Q: The target is a bacterial HTH-like domain-containing protein: MTEKDLGKILKEMHDKAEEGFESTNILLFGIEFAQIILKQNYKSTNIVRASGLHPSYSIELRKGVKLSKFVRPI

The starting antibody Fv, with heavy and light chains each numbered sequentially, is: VH: QVELVQSGAEVKKPGESLKISCKGSGYTSTFNAAGWVRQAPGKGLEWMGIIFLNFLIPRYSPSFQGQVTISADKSISTAYLQWSSLKASDTAMYYCATILDYVTMTLYWGQGTLVTVSS VL: DIALTQPASVSGSPGQSITISCTGTSSDVGNLKYVSWYQQHPGKAPKLMIYDVSKRPSGVSNRFSGSKSGNTASLTISGLQAEDEADYYCSSDASSDSLIVFGGGTKLTVL

Predicted starting complex, target first:
């Protein structure tokens, strides 16, 4: 999976999120895909750019990647 | 390692609906994604799409978008492939698969479900 | 749809080495960074033989090896045996709308 592929998945997750849970889904995305993001040295800014979402979502995505060291989705 | 167990073979008529299943067992915490692969008799493998179980969001291959429904019930570690109206051309073996590693996109396969659609 | 091109069939005699090619076409050329090879016997699910171009999973014979040159990946089977008679598929993590693409498959016959 490329940064482009991850951006497309991120867009779908955001668009299908329940209202008020958009940022929560970005965090969960970061947790789910942290391994590929870290191993491939992908940039959260590139992934968010490829999604077409607002650039500020890179902050939440980065937080999700960092959270992956401590938590996983149930 | 998760084990993937698919529902049994199906014999159907054109126009009938069908929902087949793929259940993870064993180490189900590693069952994060369920992909579906079609293989028509004597033909190759075709990627149909995937659902990410932690998000319940399907992504379809363009050839299959609007043709099938991919869904899941995370509480029972089960993914589904569903047709609203079967065609004879839907006769195939259907494999579920999980992604072992998102970096390499390596697949671990269920045993398959044979679907036969004939009048 | 994005396709990987494989020969329809290859054949060899017991003890020989054979190679199966997998070539990316058009927009997939140069994106063969991660290639997997699956073996499928009749009526059975595919089995992973090679991943990440050249790596073997635990339990796969070292008679199976993988390589890549340009936009072509290759599976090589040395010391060919009767049980190697099967269909072989390459796959890639294409950057298209599909996460995974399969080659058309190659039927290996052991004569």
């Amino acid at each position: 999976m490329t940064e482009k592929d991850l951006g497309k998945i991120l867009k779908e997750m955001h668009d299908k999120a329940e209202e008020g849970f958009e940022s929560t889904n970005i965090l969960l995305f970061g947790i789910e895909f942290a391994q590929i993001i870290l191993k491939q040295n992908y940039k959260s800014t590139n992934i968010v750019r490829a999604s077409g979402l607002h650039p500020s979502y890179s902050i939440e995505l980065r937080k999700g990647v960092k959270l992956s060291k401590f938590v996983r989705p149930i | 390692q998760v084990e993937l167990v698919q529902s049994g073979a199906e014999v159907k008529k054109p126009g009938e609906s069908l929902k087949i299943s793929c259940k993870g067992s064993g180490y189900t915490s590693t069952f994060n994604a369920a992909g579906w692969v079609r293989q028509a008799p004597g033909k190759g493998l075709e990627w149909m799409g995937i659902i990410f179980l932690n998000f319940l969001i399907p992504r379809y291959s363009p050839s299959f978008q609007g043709q099938v429904t991919i869904s899941a019930d995370k509480s029972i570690s089960t993914a589904y492939l569903q047709w609203s109206s079967l065609k004879a051309s839907d006769t195939a073996m259907y494999y579920c698969a999980t992604i072992l590693d998102y970096v390499t996109m390596t697949l671990y396969w269920g045993q398959g479900t044979l679907v036969t659609v004939s009048s | 749809d994005i396709a990987l091109t494989q020969p329809a069939s290859v054949s060899g005699s017991p003890g020989q080495s054979i190679t199966i090619s997998c070539t990316g076409t058009s927009s997939d050329v140069g994106n063969l960074k991660y290639v997997s090879w699956y073996q499928q016997h009749p009526g059975k699910a595919p089995k992973l033989m090679i991943y990440d171009v050249s790596k073997r999973p635990s339990g796969v014979s070292n008679r199976f090896s993988g390589s890549k040159s340009g936009n072509t990946a290759s599976l090589t089977i040395s010391g060919l045996q009767a049980e190697d008679e099967a269909d072989y598929y390459c796959s890639s993590d294409a950057s298209s709308d599909s996460l995974i693409v399969f080659g058309g498959g190659t039927k290996l016959t052991v004569l």

A: Every structure and outcome here is a computed prediction, untested by experiment.

Q: The first step pairs heavy p.Phe52Gln with light p.Tyr34Trp. Heavy Phe52 rests against target Ile9 and Phe33, and light Tyr34 hydrogen-bonds to target Gln40. Does this version bind better than the start?

A: No, predicted binding declines sharply, and the complex has no reliable arrangement. Losing a hydrophobic ring may be costly, but either mutation could be responsible.

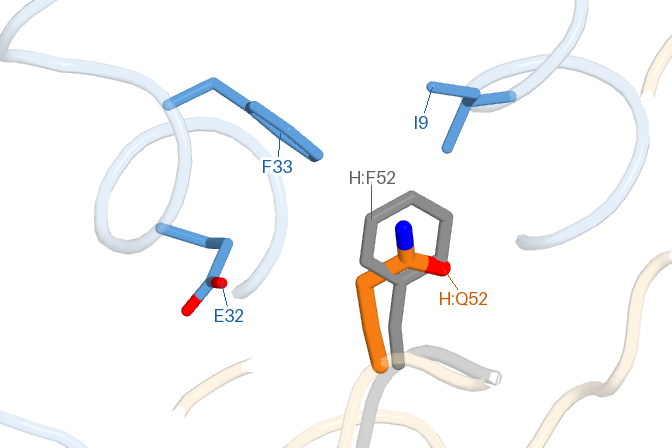
Heavy p.Phe52Gln, with the old side chain in gray, the new one in orange, and target Ile9, Glu32 and Phe33 in blue. Each close-up shows one of several predicted models, with close polar atoms joined by dashes; only those that persist from model to model count as bonds in the text.

Q: Suppose heavy p.Tyr102Leu is introduced in CDR-H3. The tyrosine touches target Met1, Glu32, Phe33 and Ile36, and hydrogen-bonds to that glutamate. What would happen?

A: Binding is expected to weaken greatly. Leucine's contacts cannot be assigned with confidence, but it probably cannot replace the broad ring and its hydroxyl.

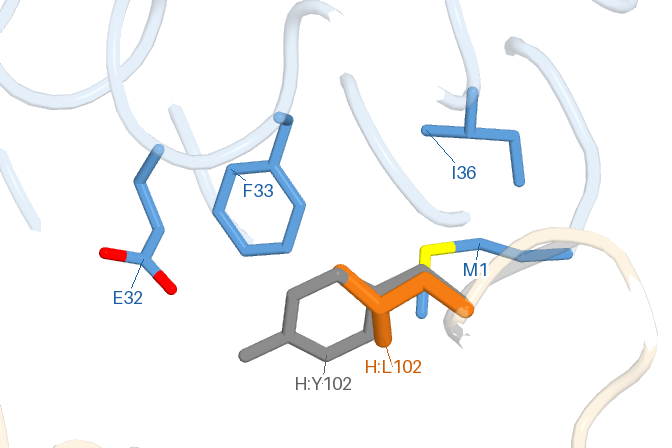
Heavy p.Tyr102Leu with target Met1, Glu32, Phe33 and Ile36.

Q: Heavy Arg59, in CDR-H2, touches target Ile9 and forms a salt bridge with target Glu12. Would p.Arg59Glu make the binder better?

A: Probably not; it looks far worse, with no dependable binding geometry. Reversing the charge likely turns attraction to target Glu12 into repulsion.

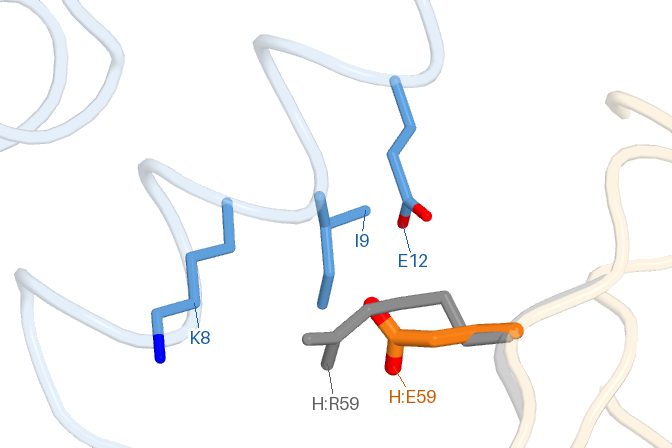
Heavy p.Arg59Glu, laid onto the earlier design's pose, with target Lys8, Ile9 and Glu12.

Q: What happens with heavy p.Val103Leu, where the CDR-H3 valine meets target Ile36 and Lys39?

A: Predicted binding stays about level, so valine remains. Leucine meets target Lys39 and Gln40, apparently an even trade.

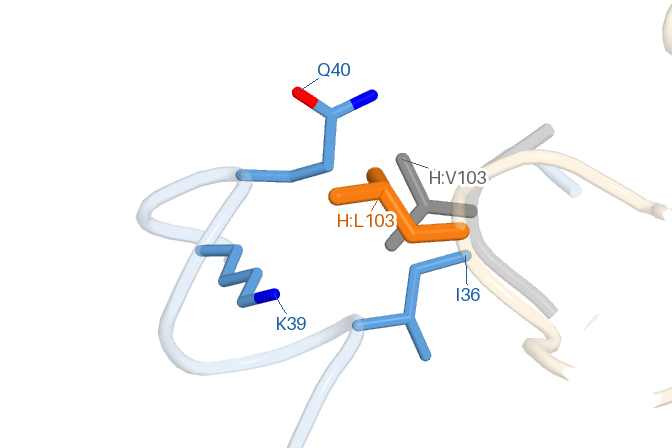
Heavy p.Val103Leu beside target Ile36, Lys39 and Gln40.

Q: Heavy Asn32, in CDR-H1, only grazes target Glu32. Does p.Asn32Arg impair binding?

A: No, it improves predicted binding, giving the best design so far. Arginine forms a salt bridge with target Glu32 and hydrogen-bonds to its backbone. Its length and positive charge plausibly suit this acidic spot.

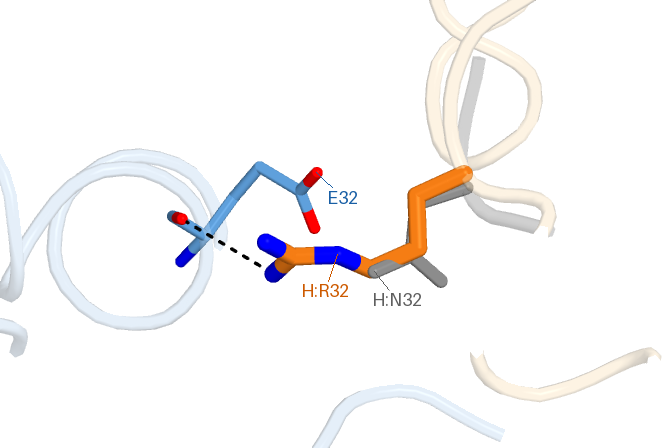
Heavy p.Asn32Arg beside target Glu32.

Q: Heavy Ile99, in CDR-H3, has no lasting target contact. Does binding get worse or better with p.Ile99Leu?

A: Neither, by the prediction, so isoleucine stays. Leucine also makes no consistent contact, which may explain the indifference.

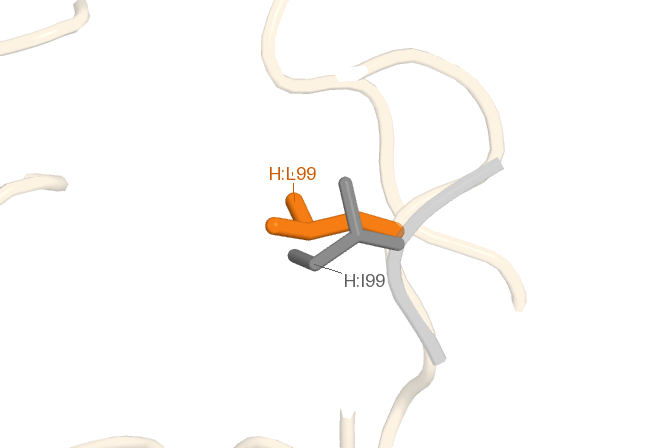
Heavy p.Ile99Leu, with no target residue close enough to draw.

Q: Take heavy p.Arg32Lys with heavy p.Phe55Tyr. The arginine holds target Glu32, while the CDR-H2 phenylalanine lies against target Met13, Leu28, Glu32 and Phe33. Does this improve on the best design so far?

A: No, modelled binding falls steeply, and the binder's placement becomes uncertain. Lysine may not reproduce arginine's bonds, or tyrosine's hydroxyl may sit poorly in a largely hydrophobic patch.

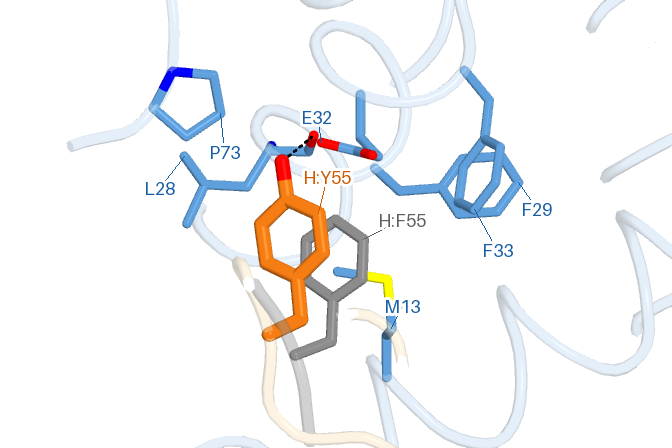
Heavy p.Phe55Tyr among target Met13, Leu28, Phe29, Glu32, Phe33 and Pro73.

Q: Suppose heavy p.Ala33Thr in CDR-H1 and heavy p.Thr106Ala in CDR-H3 come together. Neither original residue steadily touches the target. What would happen?

A: Binding is predicted to improve, and both are carried forward. Neither new residue steadily touches the target, so direct contacts don't explain it. Heavy Arg59 no longer sits against the like-charged target Lys8, possibly an indirect benefit.

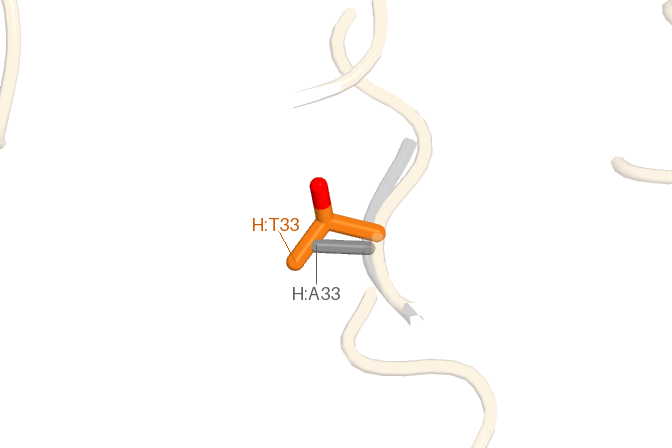
Heavy p.Ala33Thr, with no target residue near enough to show.

Q: Heavy Asn54, in CDR-H2, hydrogen-bonds to target Glu32 and touches target Pro73; heavy Met105, in CDR-H3, touches target Met1. Would p.Asn54Met with p.Met105Phe make the binder better?

A: Probably not; the pair looks worse. Heavy Met54 touches target Leu28, Glu32 and Pro73, and heavy Phe105 still meets target Met1. The lost hydrogen bond may outweigh the contacts gained, though neither mutation is tried alone.

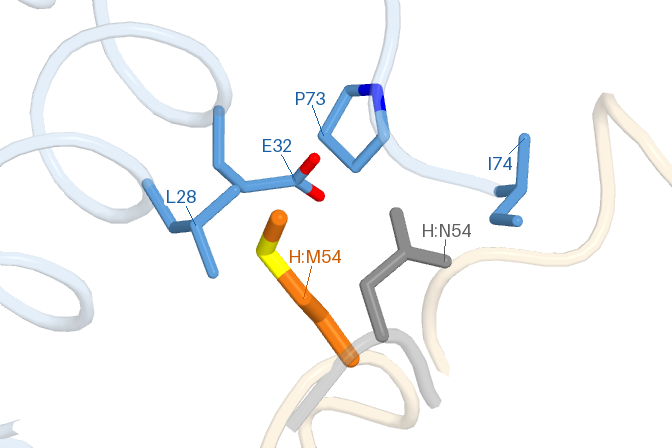
Heavy p.Asn54Met with target Leu28, Glu32, Pro73 and Ile74.

Q: What happens with heavy p.Phe55Ile plus heavy p.Ile99Leu? The phenylalanine contacts target Met13, Leu28, Glu32 and Phe33, while the isoleucine has no regular target partner.

A: Predicted binding improves, and both join the best design so far. Heavy Ile55 touches just target Met13 and Phe33. Heavy Asn54 now nestles against target Glu32, though heavy Met105 leaves target Met1 and heavy Arg59 is again near target Lys8. Since p.Ile99Leu alone changed little earlier, p.Phe55Ile is the likelier cause, perhaps by letting its neighbor settle.

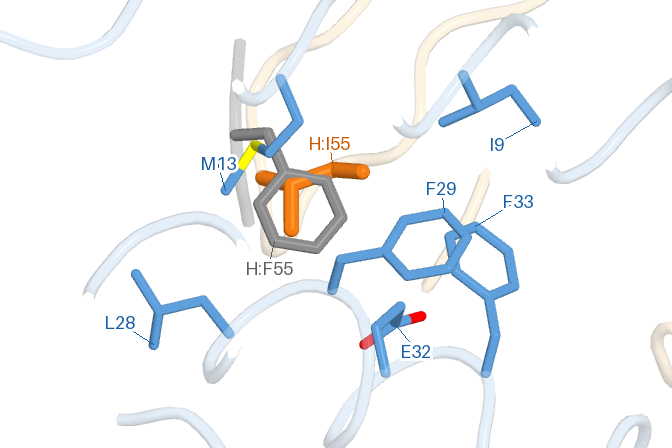
Heavy p.Phe55Ile among target Ile9, Met13, Leu28, Phe29, Glu32 and Phe33.

Q: Heavy Phe52 touches target Ile9 and Phe33, and heavy Ile55 touches target Met13 and Phe33. Does p.Phe52Met with p.Ile55Leu impair binding?

A: Yes, computed binding is impaired. Methionine keeps the same partners, and leucine adds target Leu28, Glu32 and a backbone hydrogen bond to target Lys16. However, packing is lost elsewhere, including heavy Arg59 against target Ile9. Flexible methionine may support this region less well than a rigid ring.

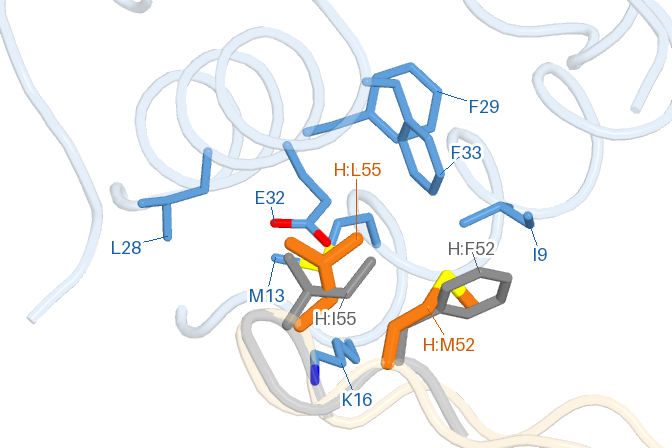
Heavy p.Ile55Leu and p.Phe52Met with target Ile9, Met13, Lys16, Leu28, Glu32 and Phe33.

Q: Now heavy p.Ile55Leu comes with heavy p.Leu56Val. The isoleucine meets target Met13 and Phe33, and heavy Leu56 just brushes target Lys16. Worse or better?

A: Most likely neither, so the pair is not kept. Heavy Leu55 adds target Leu28, Phe29 and Glu32, and both new residues make backbone hydrogen bonds to target Lys16, while heavy Asn54 loses its packing against target Glu32. Leucine seems tolerable, which points toward p.Phe52Met as the previous step's problem.

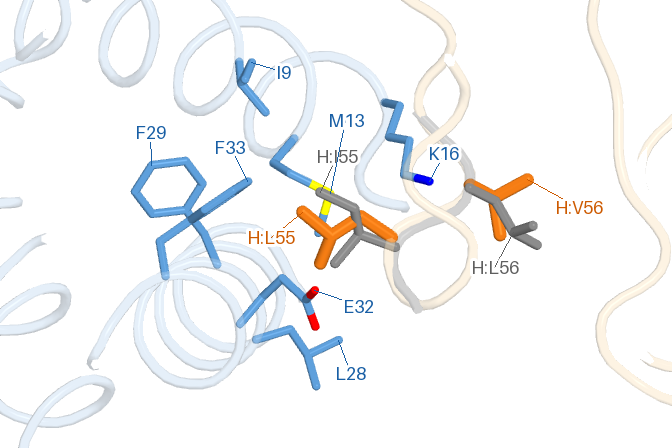
Heavy p.Ile55Leu and p.Leu56Val with target Met13, Lys16, Leu28, Phe29, Glu32 and Phe33.

Q: Heavy Ile57, in CDR-H2, lies against target Glu12, Met13 and Lys16; light Ser95, in CDR-L3, skims target Asp5. Does heavy p.Ile57Phe with light p.Ser95Arg improve on the best design so far?

A: No, predicted binding declines. Phenylalanine keeps the same partners, and arginine hardly reaches target Lys4 and Asp5. Among other shifts, heavy Ile55 trades target Phe33 for Leu28, so the bulkier ring may disturb the loop, though the arginine could contribute.

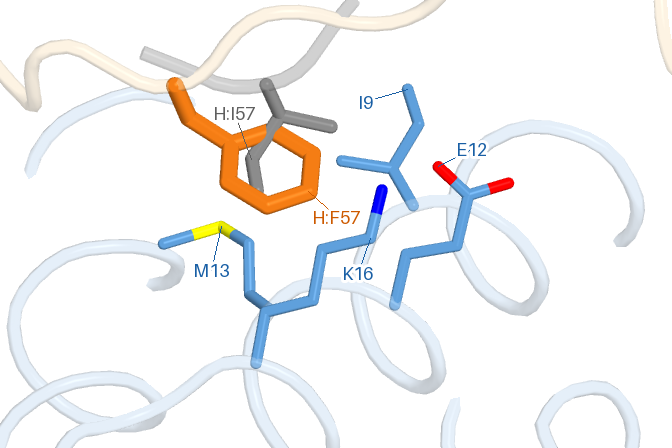
Heavy p.Ile57Phe beside target Ile9, Glu12, Met13 and Lys16.

Q: Suppose heavy p.Arg32His and heavy p.Arg59Gln are introduced. These arginines form salt bridges with target Glu32 and Glu12, respectively. What would happen?

A: Binding is expected to weaken. Histidine scarcely reaches target Glu32, while glutamine touches target Ile9 and hydrogen-bonds to target Glu12. Losing both salt bridges probably costs more than removing a positive charge near target Lys8 saves.

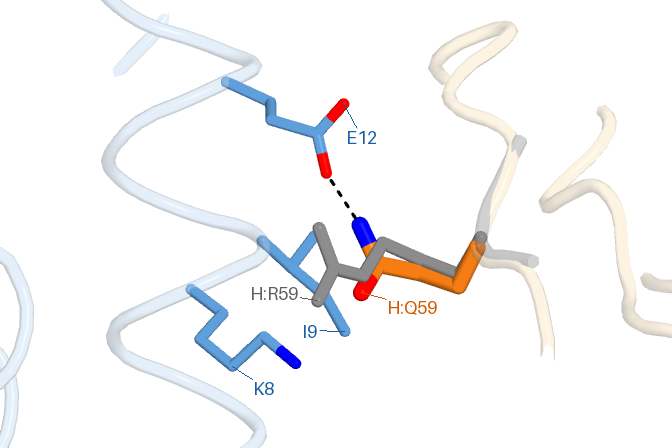
Heavy p.Arg59Gln with target Lys8, Ile9 and Glu12.

Q: Would heavy p.Ile57Asn with heavy p.Tyr102His make the binder better? The isoleucine contacts target Glu12, Met13 and Lys16, and the tyrosine spans target Met1, Glu32, Phe33 and Ile36.

A: Probably not; it looks much worse. Asparagine replaces isoleucine's packing with a hydrogen bond to target Glu12. Histidine keeps most of tyrosine's contacts, including the hydrogen bond, but no longer packs against target Glu32. Reduced hydrophobic coverage at either site could explain the drop.

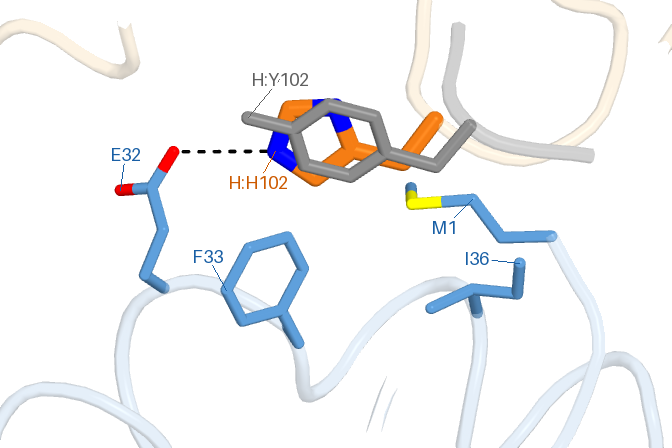
Heavy p.Tyr102His with target Met1, Glu32, Phe33 and Ile36.

Q: What happens with heavy p.Tyr102Ile and heavy p.Val103Gln? The tyrosine has those same partners, and the valine touches target Ile36, Lys39 and Gln40.

A: Modelled binding deteriorates severely. Isoleucine keeps only target Phe33 and Ile36, losing the hydrogen bond, and glutamine keeps target Ile36 and Lys39. Given the result for p.Tyr102Leu alone, the missing tyrosine is the main suspect.

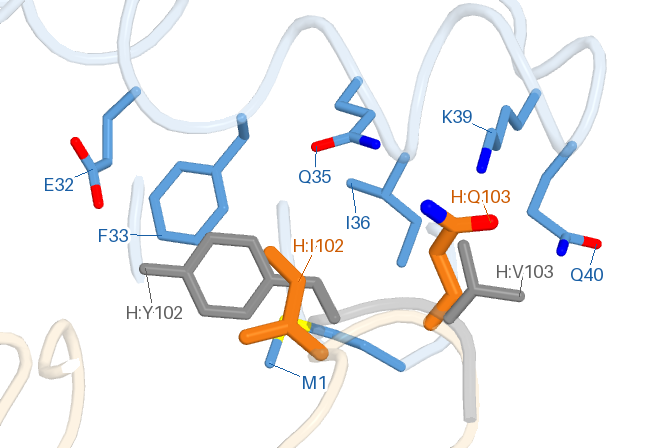
Heavy p.Tyr102Ile and p.Val103Gln with target Met1, Glu32, Phe33, Ile36, Lys39 and Gln40.

Q: Does heavy p.Ile57Met impair binding, given that the isoleucine rests on target Glu12, Met13 and Lys16?

A: Yes, predicted binding is impaired. Methionine touches the same residues, so the contacts don't explain it. Isoleucine's compact, branched shape may simply fit better.

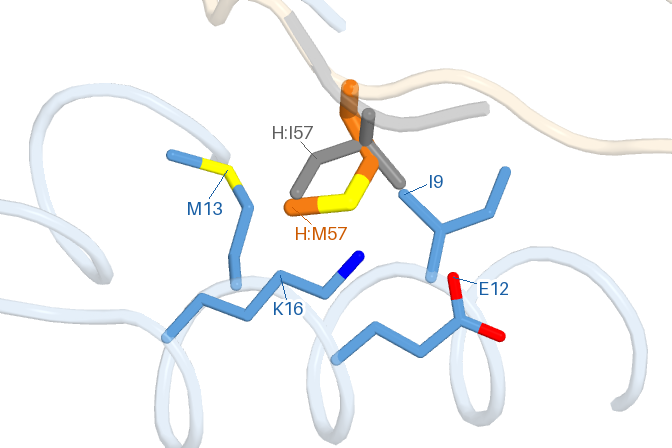
Heavy p.Ile57Met beside target Ile9, Glu12, Met13 and Lys16.

Q: Heavy Ile55 meets target Met13 and Phe33, and heavy Pro58 grazes target Glu12. Does binding get worse or better with p.Ile55Phe plus p.Pro58Glu?

A: Worse, by the prediction. Phenylalanine regains target Leu28 and Glu32, and glutamate only grazes target Glu12. Heavy Asn54 loses packing against target Glu32, as does heavy Ile57 against target Lys16. This fits a preference for heavy Ile55, but replacing a rigid proline with an acid near another acid may also hurt.

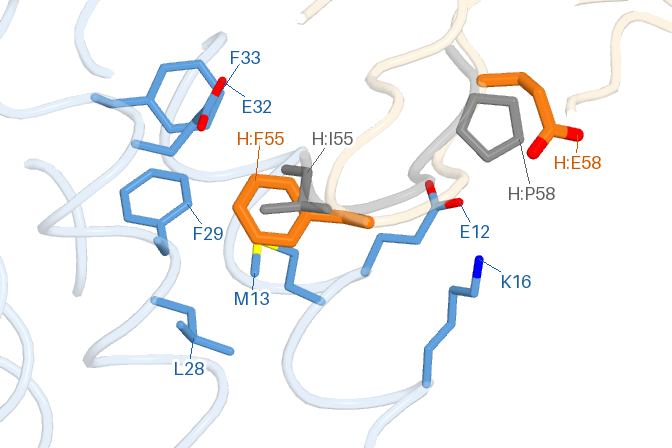
Heavy p.Ile55Phe and p.Pro58Glu with target Glu12, Met13, Lys16, Leu28, Glu32 and Phe33.

Q: Which design ranks best overall?

A: The one carrying heavy p.Asn32Arg, p.Ala33Thr, p.Phe55Ile, p.Ile99Leu and p.Thr106Ala. It is predicted to bind far better than the start, with a confidently modelled interface. Its sequence is: VH: QVELVQSGAEVKKPGESLKISCKGSGYTSTFRTAGWVRQAPGKGLEWMGIIFLNILIPRYSPSFQGQVTISADKSISTAYLQWSSLKASDTAMYYCATLLDYVTMALYWGQGTLVTVSS VL: DIALTQPASVSGSPGQSITISCTGTSSDVGNLKYVSWYQQHPGKAPKLMIYDVSKRPSGVSNRFSGSKSGNTASLTISGLQAEDEADYYCSSDASSDSLIVFGGGTKLTVL

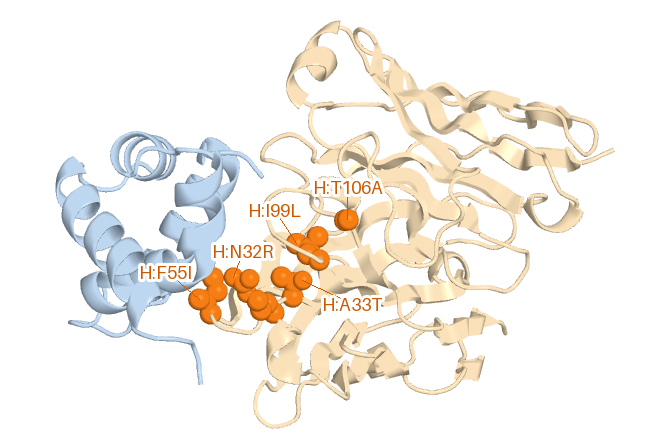
The whole final complex, with the target in pale blue, the binder in pale orange and side chains that differ from the start as orange spheres.

Q: What does this target want from a binder?

A: The predictions favor a hydrophobic center flanked by charge pairs. Heavy Tyr102 and Phe52 supply aromatic rings around target Phe33, with the tyrosine also hydrogen-bonding to target Glu32. Isoleucine suits heavy positions 55 and 57 beside target Met13, though leucine appears tolerable at 55. Valine or leucine serves at heavy 103.

Around that center, they favor arginines at heavy 32 and 59, facing target Glu32 and Glu12, and probably a hydrogen-bonding asparagine at heavy 54. Light Tyr34, Asp93 and Asp97 add polar contacts to target Gln40, Met1 and Lys8, respectively, though no step isolates their value.

They argue against an acid at heavy 59, replacing heavy Tyr102 or Ile57 and, less certainly, giving up heavy Phe52. Extra contacts alone are a poor guide, since shape and charge appear to matter more.